# Designing a minibinder against an Actinomycetes tautomerase

Target tautomerase: MPLVRITQQDVRTPAQARQMADIVQDVMLELFAAPPGDRYQILETLPVGSILAEDTGLGIERSDGVVIIHVTQQGRSTEQKQAVYAALADRLAAADLVRPEDLILSVVHNDREDWSFGHGRAQFLTGEL

Starting binder: DPKELIEEIVEAAKKDPELRREAMIKYLPEFEYYRKALGPEGFRKLLEDLWWALKKEFPEYFH

Predicted complex (target, then binder):
């Protein structure tokens, strides 16, 4: 049940931004084993200059096309995470949407009790999920 | 045959707990073959069928 926040700057058309979100969803289904029918995404577009990203000495030059993707998830392995990072970098670059130098990912773990999908219920705890 | 691949993965995952989460990674050539052979909708169906098959056997791994 990954929750995804995609934060970009205003350098892509709405169609390009939607294509980016669709690729991210494909990767969630394939490599994070997201449940069938499971899509929880926030796509944020900010003014150019809103994302302040340097490189921690890695020698990576960002552009105005920088994208930060946050994924909140339960129990995905190191290998799944590494596969997601590689697949997103490869597929977003192949689609001419995001350069690998501009793609930043952070994956956060939470637990079954940390989710409510509506009605004030914790559906993983009620047995509904 | 996609059904046979799913059955093979589920049986292998009984002996290899890492495979329960990493089937897509460890069977990448097979999945890339079916991605091309089945097209987008057929491949999504394969992924859904795999998810339910693994959920049935290893419910603690799938959410």
């Amino acid at each position: 049940m990954p929750l995804v926040r995609i934060t970009q700057q205003d350098v892509r058309t709405p169609a390009q931004a939607r294509q980016m979100a669709d690729i991210v969803q494909d990767v969630m289904l394939e490599l994070f084993a997201a449940p069938p029918g499971d899509r929880y995404q926030i796509l944020e577009t900010l003014p150019v200059g809103s994302i302040l990203a340097e490189d921690t000495g890695l020698g990576i030059e960002r552009s105005d096309g920088v994208v930060i993707i946050h994924v909140t998830q339960q129990g995905r392995s190191t290998e799944q995470k590494q596969a997601v990072y590689a697949a997103l970098a490869d597929r977003l670059a192949a689609a001419d949407l995001v350069r690998p130098e501009d793609l930043i990912l952070s994956v956060v773990h939470n637990d079954r009790e940390d989710w409510s999908f509506g009605h004030g219920r914790a559906q993983f705890l009620t047995g509904e999920l | 045959d996609p059904k046979e691949l799913i059955e093979e993965i589920v049986e292998a995952a009984k002996k290899d707990p890492e495979l329960r989460r990493e089937a897509m990674i460890k069977y990448l050539p097979e999945f890339e073959y079916y991605r091309k052979a089945l097209g987008p909708e057929g491949f999504r169906k394969l992924l859904e069928d795999l998810w339910w098959a693994l959920k049935k056997e290893f419910p603690e791994y799938f959410h």

All structures and binding effects here are computed, and none has been tested experimentally.

## Step 1

What does Arg21Glu/Ile25Leu/Trp51Tyr, spanning the binder's second and third helices, do?

Result: Computed binding goes down, and the starting design remains the template. Neither sequence docks convincingly, so contacts offer no explanation.

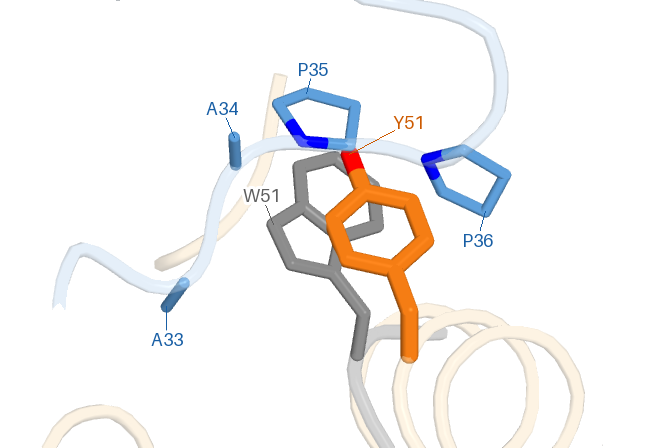
Trp51Tyr beside target Ala33, Ala34, Pro35 and Pro36, with the old side chain gray, the new orange and the target blue. Throughout, dashed lines are the polar contacts of just the one model drawn; the discussion ignores those that don't recur across predictions.

## Step 2

What about Met24Phe alone, in helix 2?

Result: Predicted affinity is higher, making this the template. The binder now has a defined pose, with Phe24 against target Glu30 and Ala33. The rigid ring probably gives it a surface to settle on.

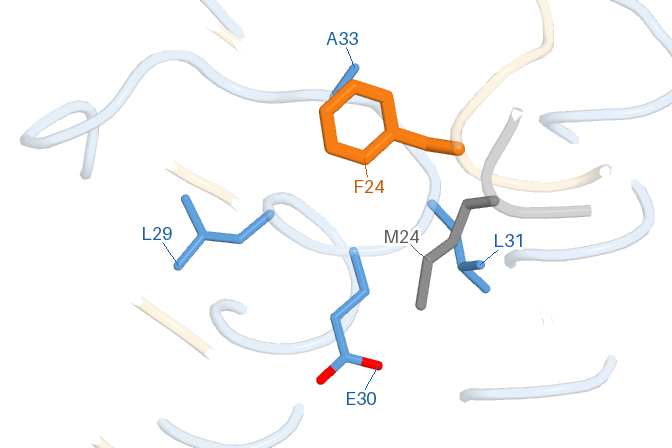
Met24Phe with target Leu29, Glu30, Leu31 and Ala33.

## Step 3

How does Leu28Pro/Arg35Glu/Glu48Leu fare?

Result: Computed binding goes down sharply, and the mutations are dropped. The pose becomes uncertain. Previously, Leu28 grazed target Leu31, Arg35 formed a salt bridge with target Glu30, and Glu48 rested on target Pro36. A helix-disrupting proline and a charge reversal facing Glu30 are both plausible causes.

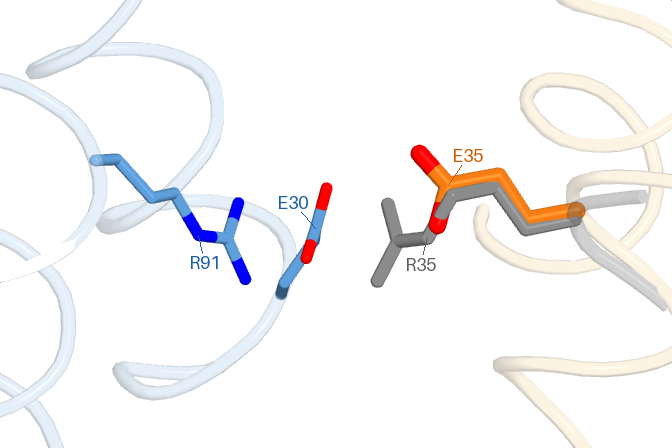
Arg35Glu, overlaid on the earlier pose, with target Glu30 and Arg91.

## Step 4

And Glu22Tyr, in helix 2?

Result: Predicted affinity is much lower, so the template stands. Glu22 hydrogen-bonds to target Ser77, despite lying near the similarly charged target Glu79. With tyrosine, no reliable pose emerges, suggesting that the ring is too bulky here.

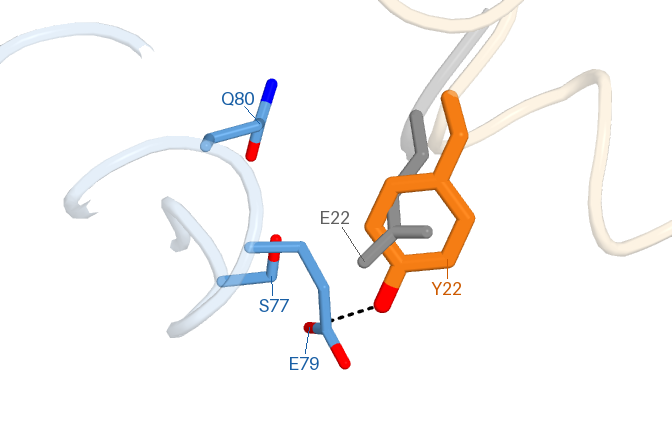
Glu22Tyr with target Ser77, Glu79 and Gln80.

## Step 5

What happens with Arg44Phe, in helix 3?

Result: Computed binding goes down steeply, and Arg44 stays. Phenylalanine cannot replace its salt bridge to target Asp26, and the docking becomes unreliable. This acidic patch seems to need a polar partner.

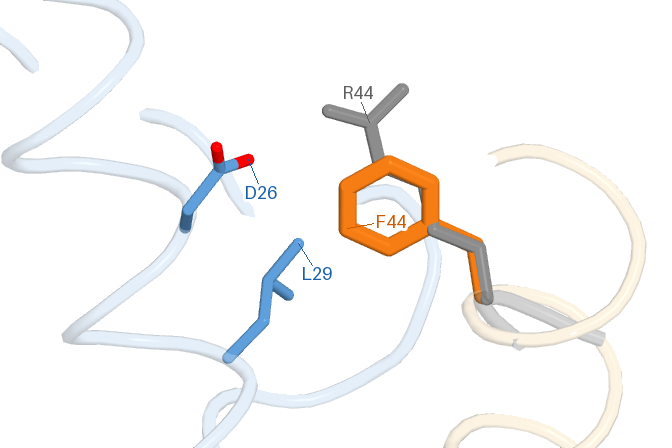
Arg44Phe, overlaid on the earlier pose, with target Asp26 and Leu29.

## Step 6

Where does Glu22Asn/Leu28Arg/His63Tyr lead?

Result: Computed binding goes up, and all three enter the template. Asn22 keeps the hydrogen bond to target Ser77 without placing a negative charge beside Glu79. Arg28 packs more fully on target Leu31.

At the binder's C-terminus, Tyr63 gives up histidine's side-chain hydrogen bond to target Arg76, but keeps the backbone bonds to Met1 and Arg76 and adds Gly75 to its packing on Gln74 and Phe124. Binder Arg21 also gains a hydrogen bond to the Gly75 backbone. No single mutation can be credited.

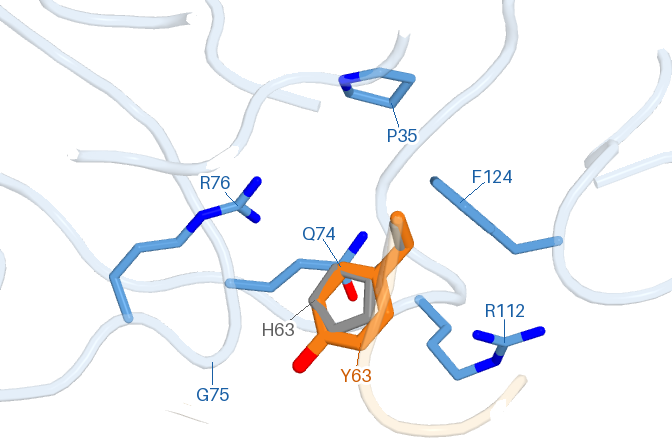
His63Tyr with target Gln74, Gly75, Arg76 and Phe124.

## Step 7

What follows from Pro40Asn/Phe43Leu/Arg44His, all in helix 3?

Result: Predicted affinity is much higher, and this becomes the template. Arg44 had come to merely brush target Asp26 and Leu29, whereas His44 packs on both and on Glu30, to which it also hydrogen-bonds. Leu43 touches Glu30 less than phenylalanine did, and position 40 makes no lasting contact either way. The smaller residue at 43 may make room for histidine, though their effects are not separated.

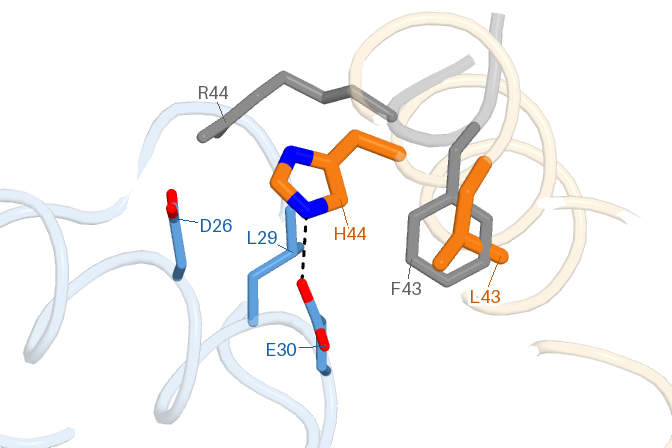
Arg44His and Phe43Leu with target Asp26, Leu29 and Glu30.

## Step 8

How does His44Tyr compare?

Result: Computed binding goes down, so histidine is retained. Tyrosine still packs on target Asp26 and Glu30 and hydrogen-bonds to Glu30, but loses Leu29. That small difference is an incomplete explanation; the longer side chain may simply fit less well.

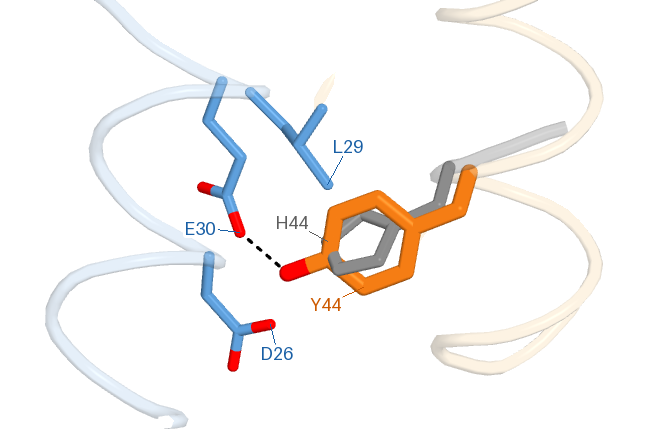
His44Tyr with target Asp26, Leu29 and Glu30.

## Step 9

What if the template takes His44Arg/Tyr63Ile?

Result: Predicted affinity is far lower, and neither is kept. Arg44 forms a salt bridge with target Asp26 but sacrifices histidine's packing and its hydrogen bond to Glu30. Ile63 preserves the backbone bonds while losing touch with target Gly75. Either could contribute, and the salt bridge does not rescue the pair.

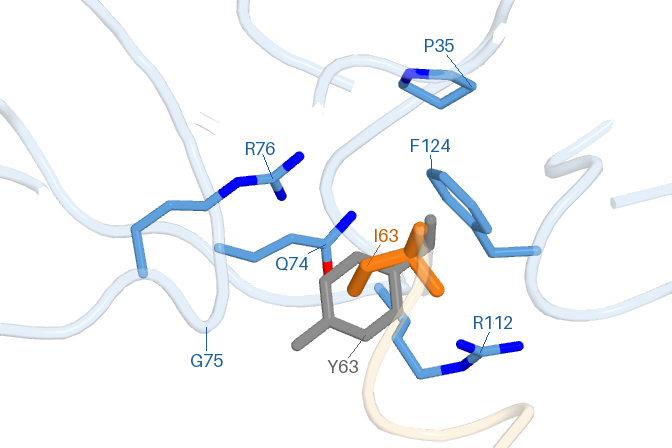
Tyr63Ile with target Gln74, Gly75, Arg76 and Phe124.

## Step 10

What comes of Ile25Val/Leu50Ala, in helices 2 and 3?

Result: Computed binding goes up, giving a new template. Ile25 lay against target Leu31 and Gln80; Val25 lies against Glu79, Gln80 and Ala83, and binder Arg21 now packs on Gln80 too. The shorter side chain may seat helix 2 closer to this target helix. Position 50 has no persistent target contact before or after, but could act indirectly.

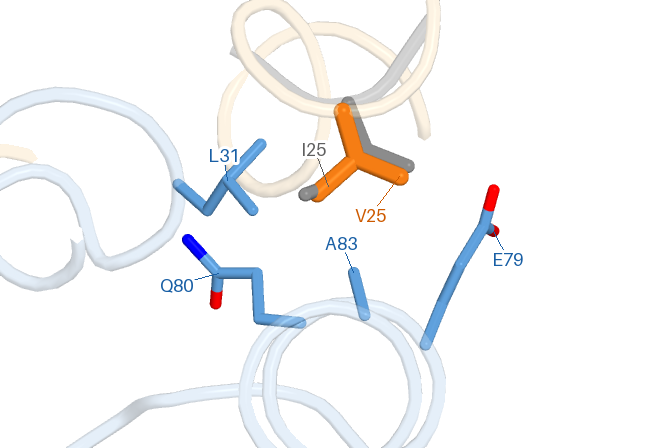
Ile25Val with target Leu31, Glu79, Gln80 and Ala83.

## Step 11

How does the binder respond to Arg21Lys/Leu43Gly?

Result: With predicted affinity much lower, both are set aside. Lys21 keeps arginine's hydrogen bonds to target Gly75 and Gln80 but not its packing on them. Gly43 loses a light touch on target Glu30, and flexible glycine may loosen helix 3. Binder Arg35 and His44 both lose their polar bonds to Glu30, and His44 leaves Asp26, although binder Trp51 gains target Ala34.

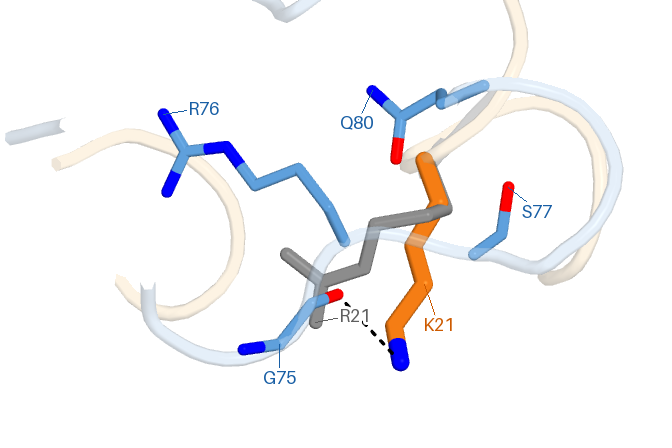
Arg21Lys with target Gly75, Arg76, Ser77 and Gln80.

## Step 12

What is the effect of Lys26Gln/Glu32Ala/Leu47Phe?

Result: Computed binding goes down, leaving the template unchanged. Phe47 extends leucine's packing on target Glu30 to Leu29, and Ala32 removes a negative charge near Glu30. However, Gln26 forfeits lysine's salt bridge to target Glu79, and binder Arg21 stops packing on target Gln80. These losses may outweigh the gains.

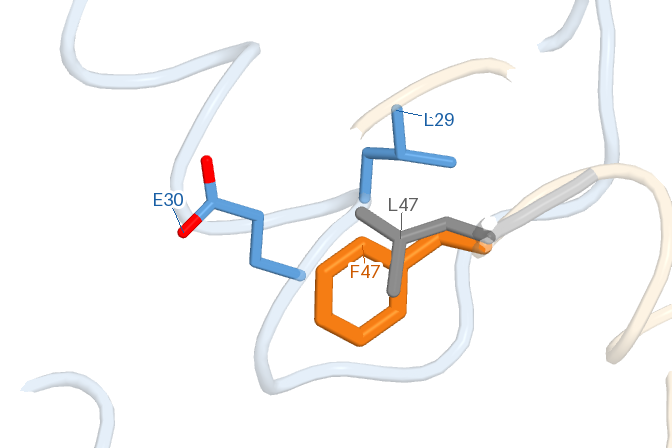
Leu47Phe with target Leu29 and Glu30.

## Step 13

And Arg21Asp/Leu43Met?

Result: Predicted affinity is lower, and the pair is discarded. Met43 packs more against target Glu30 than leucine does. Asp21 retains only the backbone hydrogen bond with target Gln80, probably being too short for arginine's packing and unable to donate its hydrogen bond to Gly75.

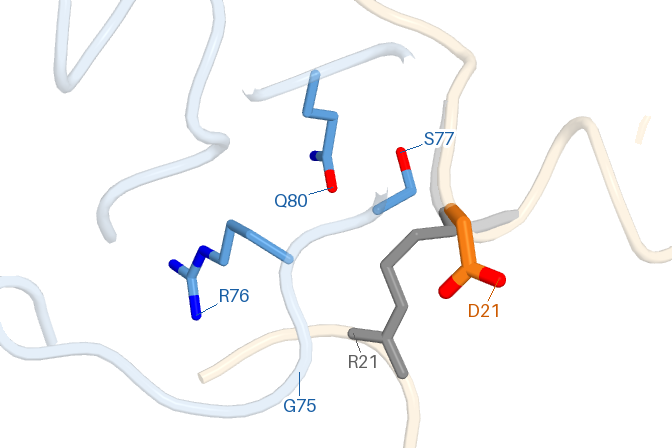
Arg21Asp with target Gly75, Arg76, Ser77 and Gln80.

## Step 14

What does Glu32Leu/Glu48Lys/Tyr63Phe bring?

Result: Computed binding goes down a long way, so the template holds. The mutated sites hardly explain why: Leu32 removes a like charge near target Glu30, Lys48 adds target Leu29 to Pro36, and Phe63 keeps tyrosine's contacts and touches target Gly75. The cost may lie elsewhere, since binder Arg21 loses its packing on Gly75 and Gln80, and binder His44 its packing on Glu30.

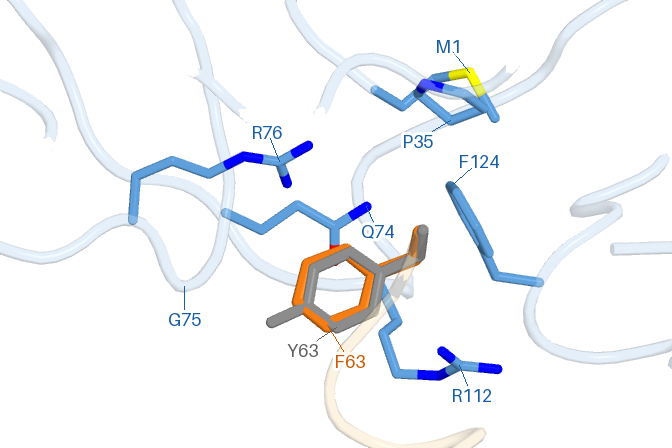
Tyr63Phe with target Met1, Gln74, Gly75, Arg76 and Phe124.

## Step 15

Where does Arg21Ser/Glu32Lys/Tyr63His leave the binder?

Result: Predicted affinity is lower, and none is carried forward. His63 regains a side-chain hydrogen bond to target Arg76, while Lys32 finds no stable partner. Ser21, like aspartate, keeps only the backbone bond with target Gln80, again suggesting that arginine's reach matters.

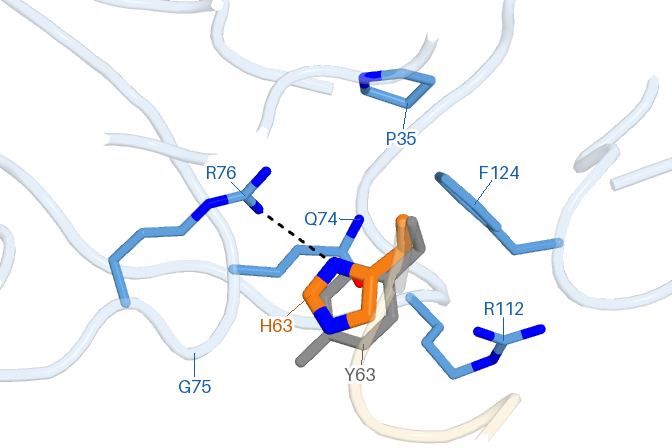
Tyr63His with target Gln74, Gly75, Arg76 and Phe124.

## Step 16

How does Arg21Lys/Phe24Tyr/His44Glu turn out?

Result: Computed binding goes down, and the template is kept. Tyr24 touches target Glu30 as well as Ala33, but Lys21 again lacks arginine's packing. Glu44 only skims target Leu29, abandoning Asp26 and Glu30, which probably repel it.

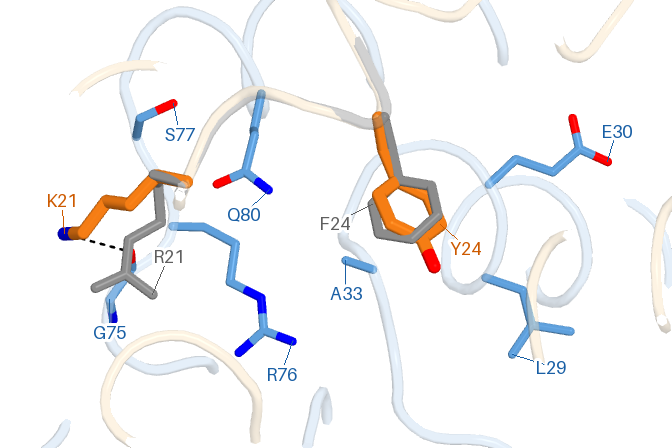
Arg21Lys and Phe24Tyr with target Glu30, Ala33, Gly75 and Gln80.

## What this target wants

The best design comes from step 10. It carries Glu22Asn/Met24Phe/Ile25Val/Leu28Arg/Pro40Asn/Phe43Leu/Arg44His/Leu50Ala/His63Tyr and has a well-defined modeled interface, with predicted affinity far higher than at the start.

Final binder: DPKELIEEIVEAAKKDPELRRNAFVKYRPEFEYYRKALGNEGLHKLLEDAWWALKKEFPEYFY

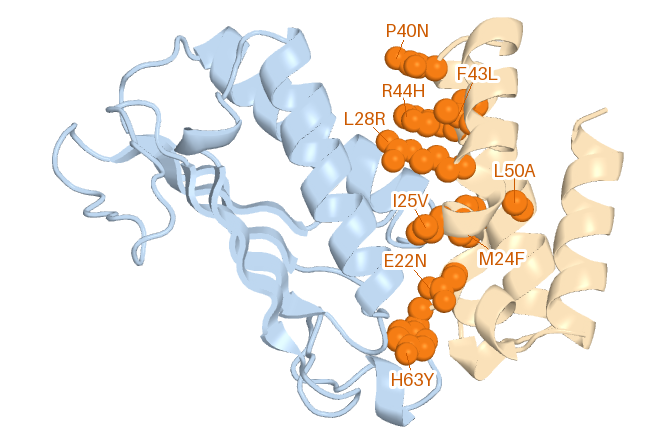
The final complex, with the target pale blue, the binder pale orange and the mutated side chains as orange spheres.

Along the target's Gly75 to Ala83 stretch, the predictions favor a long hydrogen-bond donor (Arg21), a small neutral polar residue (Asn22), a compact hydrophobe (Val25) and a positive charge facing Glu79 (Lys26).

Around target Asp26 to Ala33, they favor an aromatic ring at binder position 24, Arg28 against Leu31, Arg35 paired with Glu30, and a compact polar ring, His44, that both packs and hydrogen-bonds. Binder Trp51 and Trp52 cover target Pro36, while terminal Tyr63 packs on target Gln74 and Phe124 and makes backbone bonds to Met1 and Arg76.

The predictions argue against tyrosine at 22, phenylalanine or tyrosine at 44 and, less certainly because they came with other mutations, shorter residues at 21, acids at 35 or 44, and proline or glycine within the contacting helices. Added contacts at one site often fail to raise computed binding when established ones are lost elsewhere.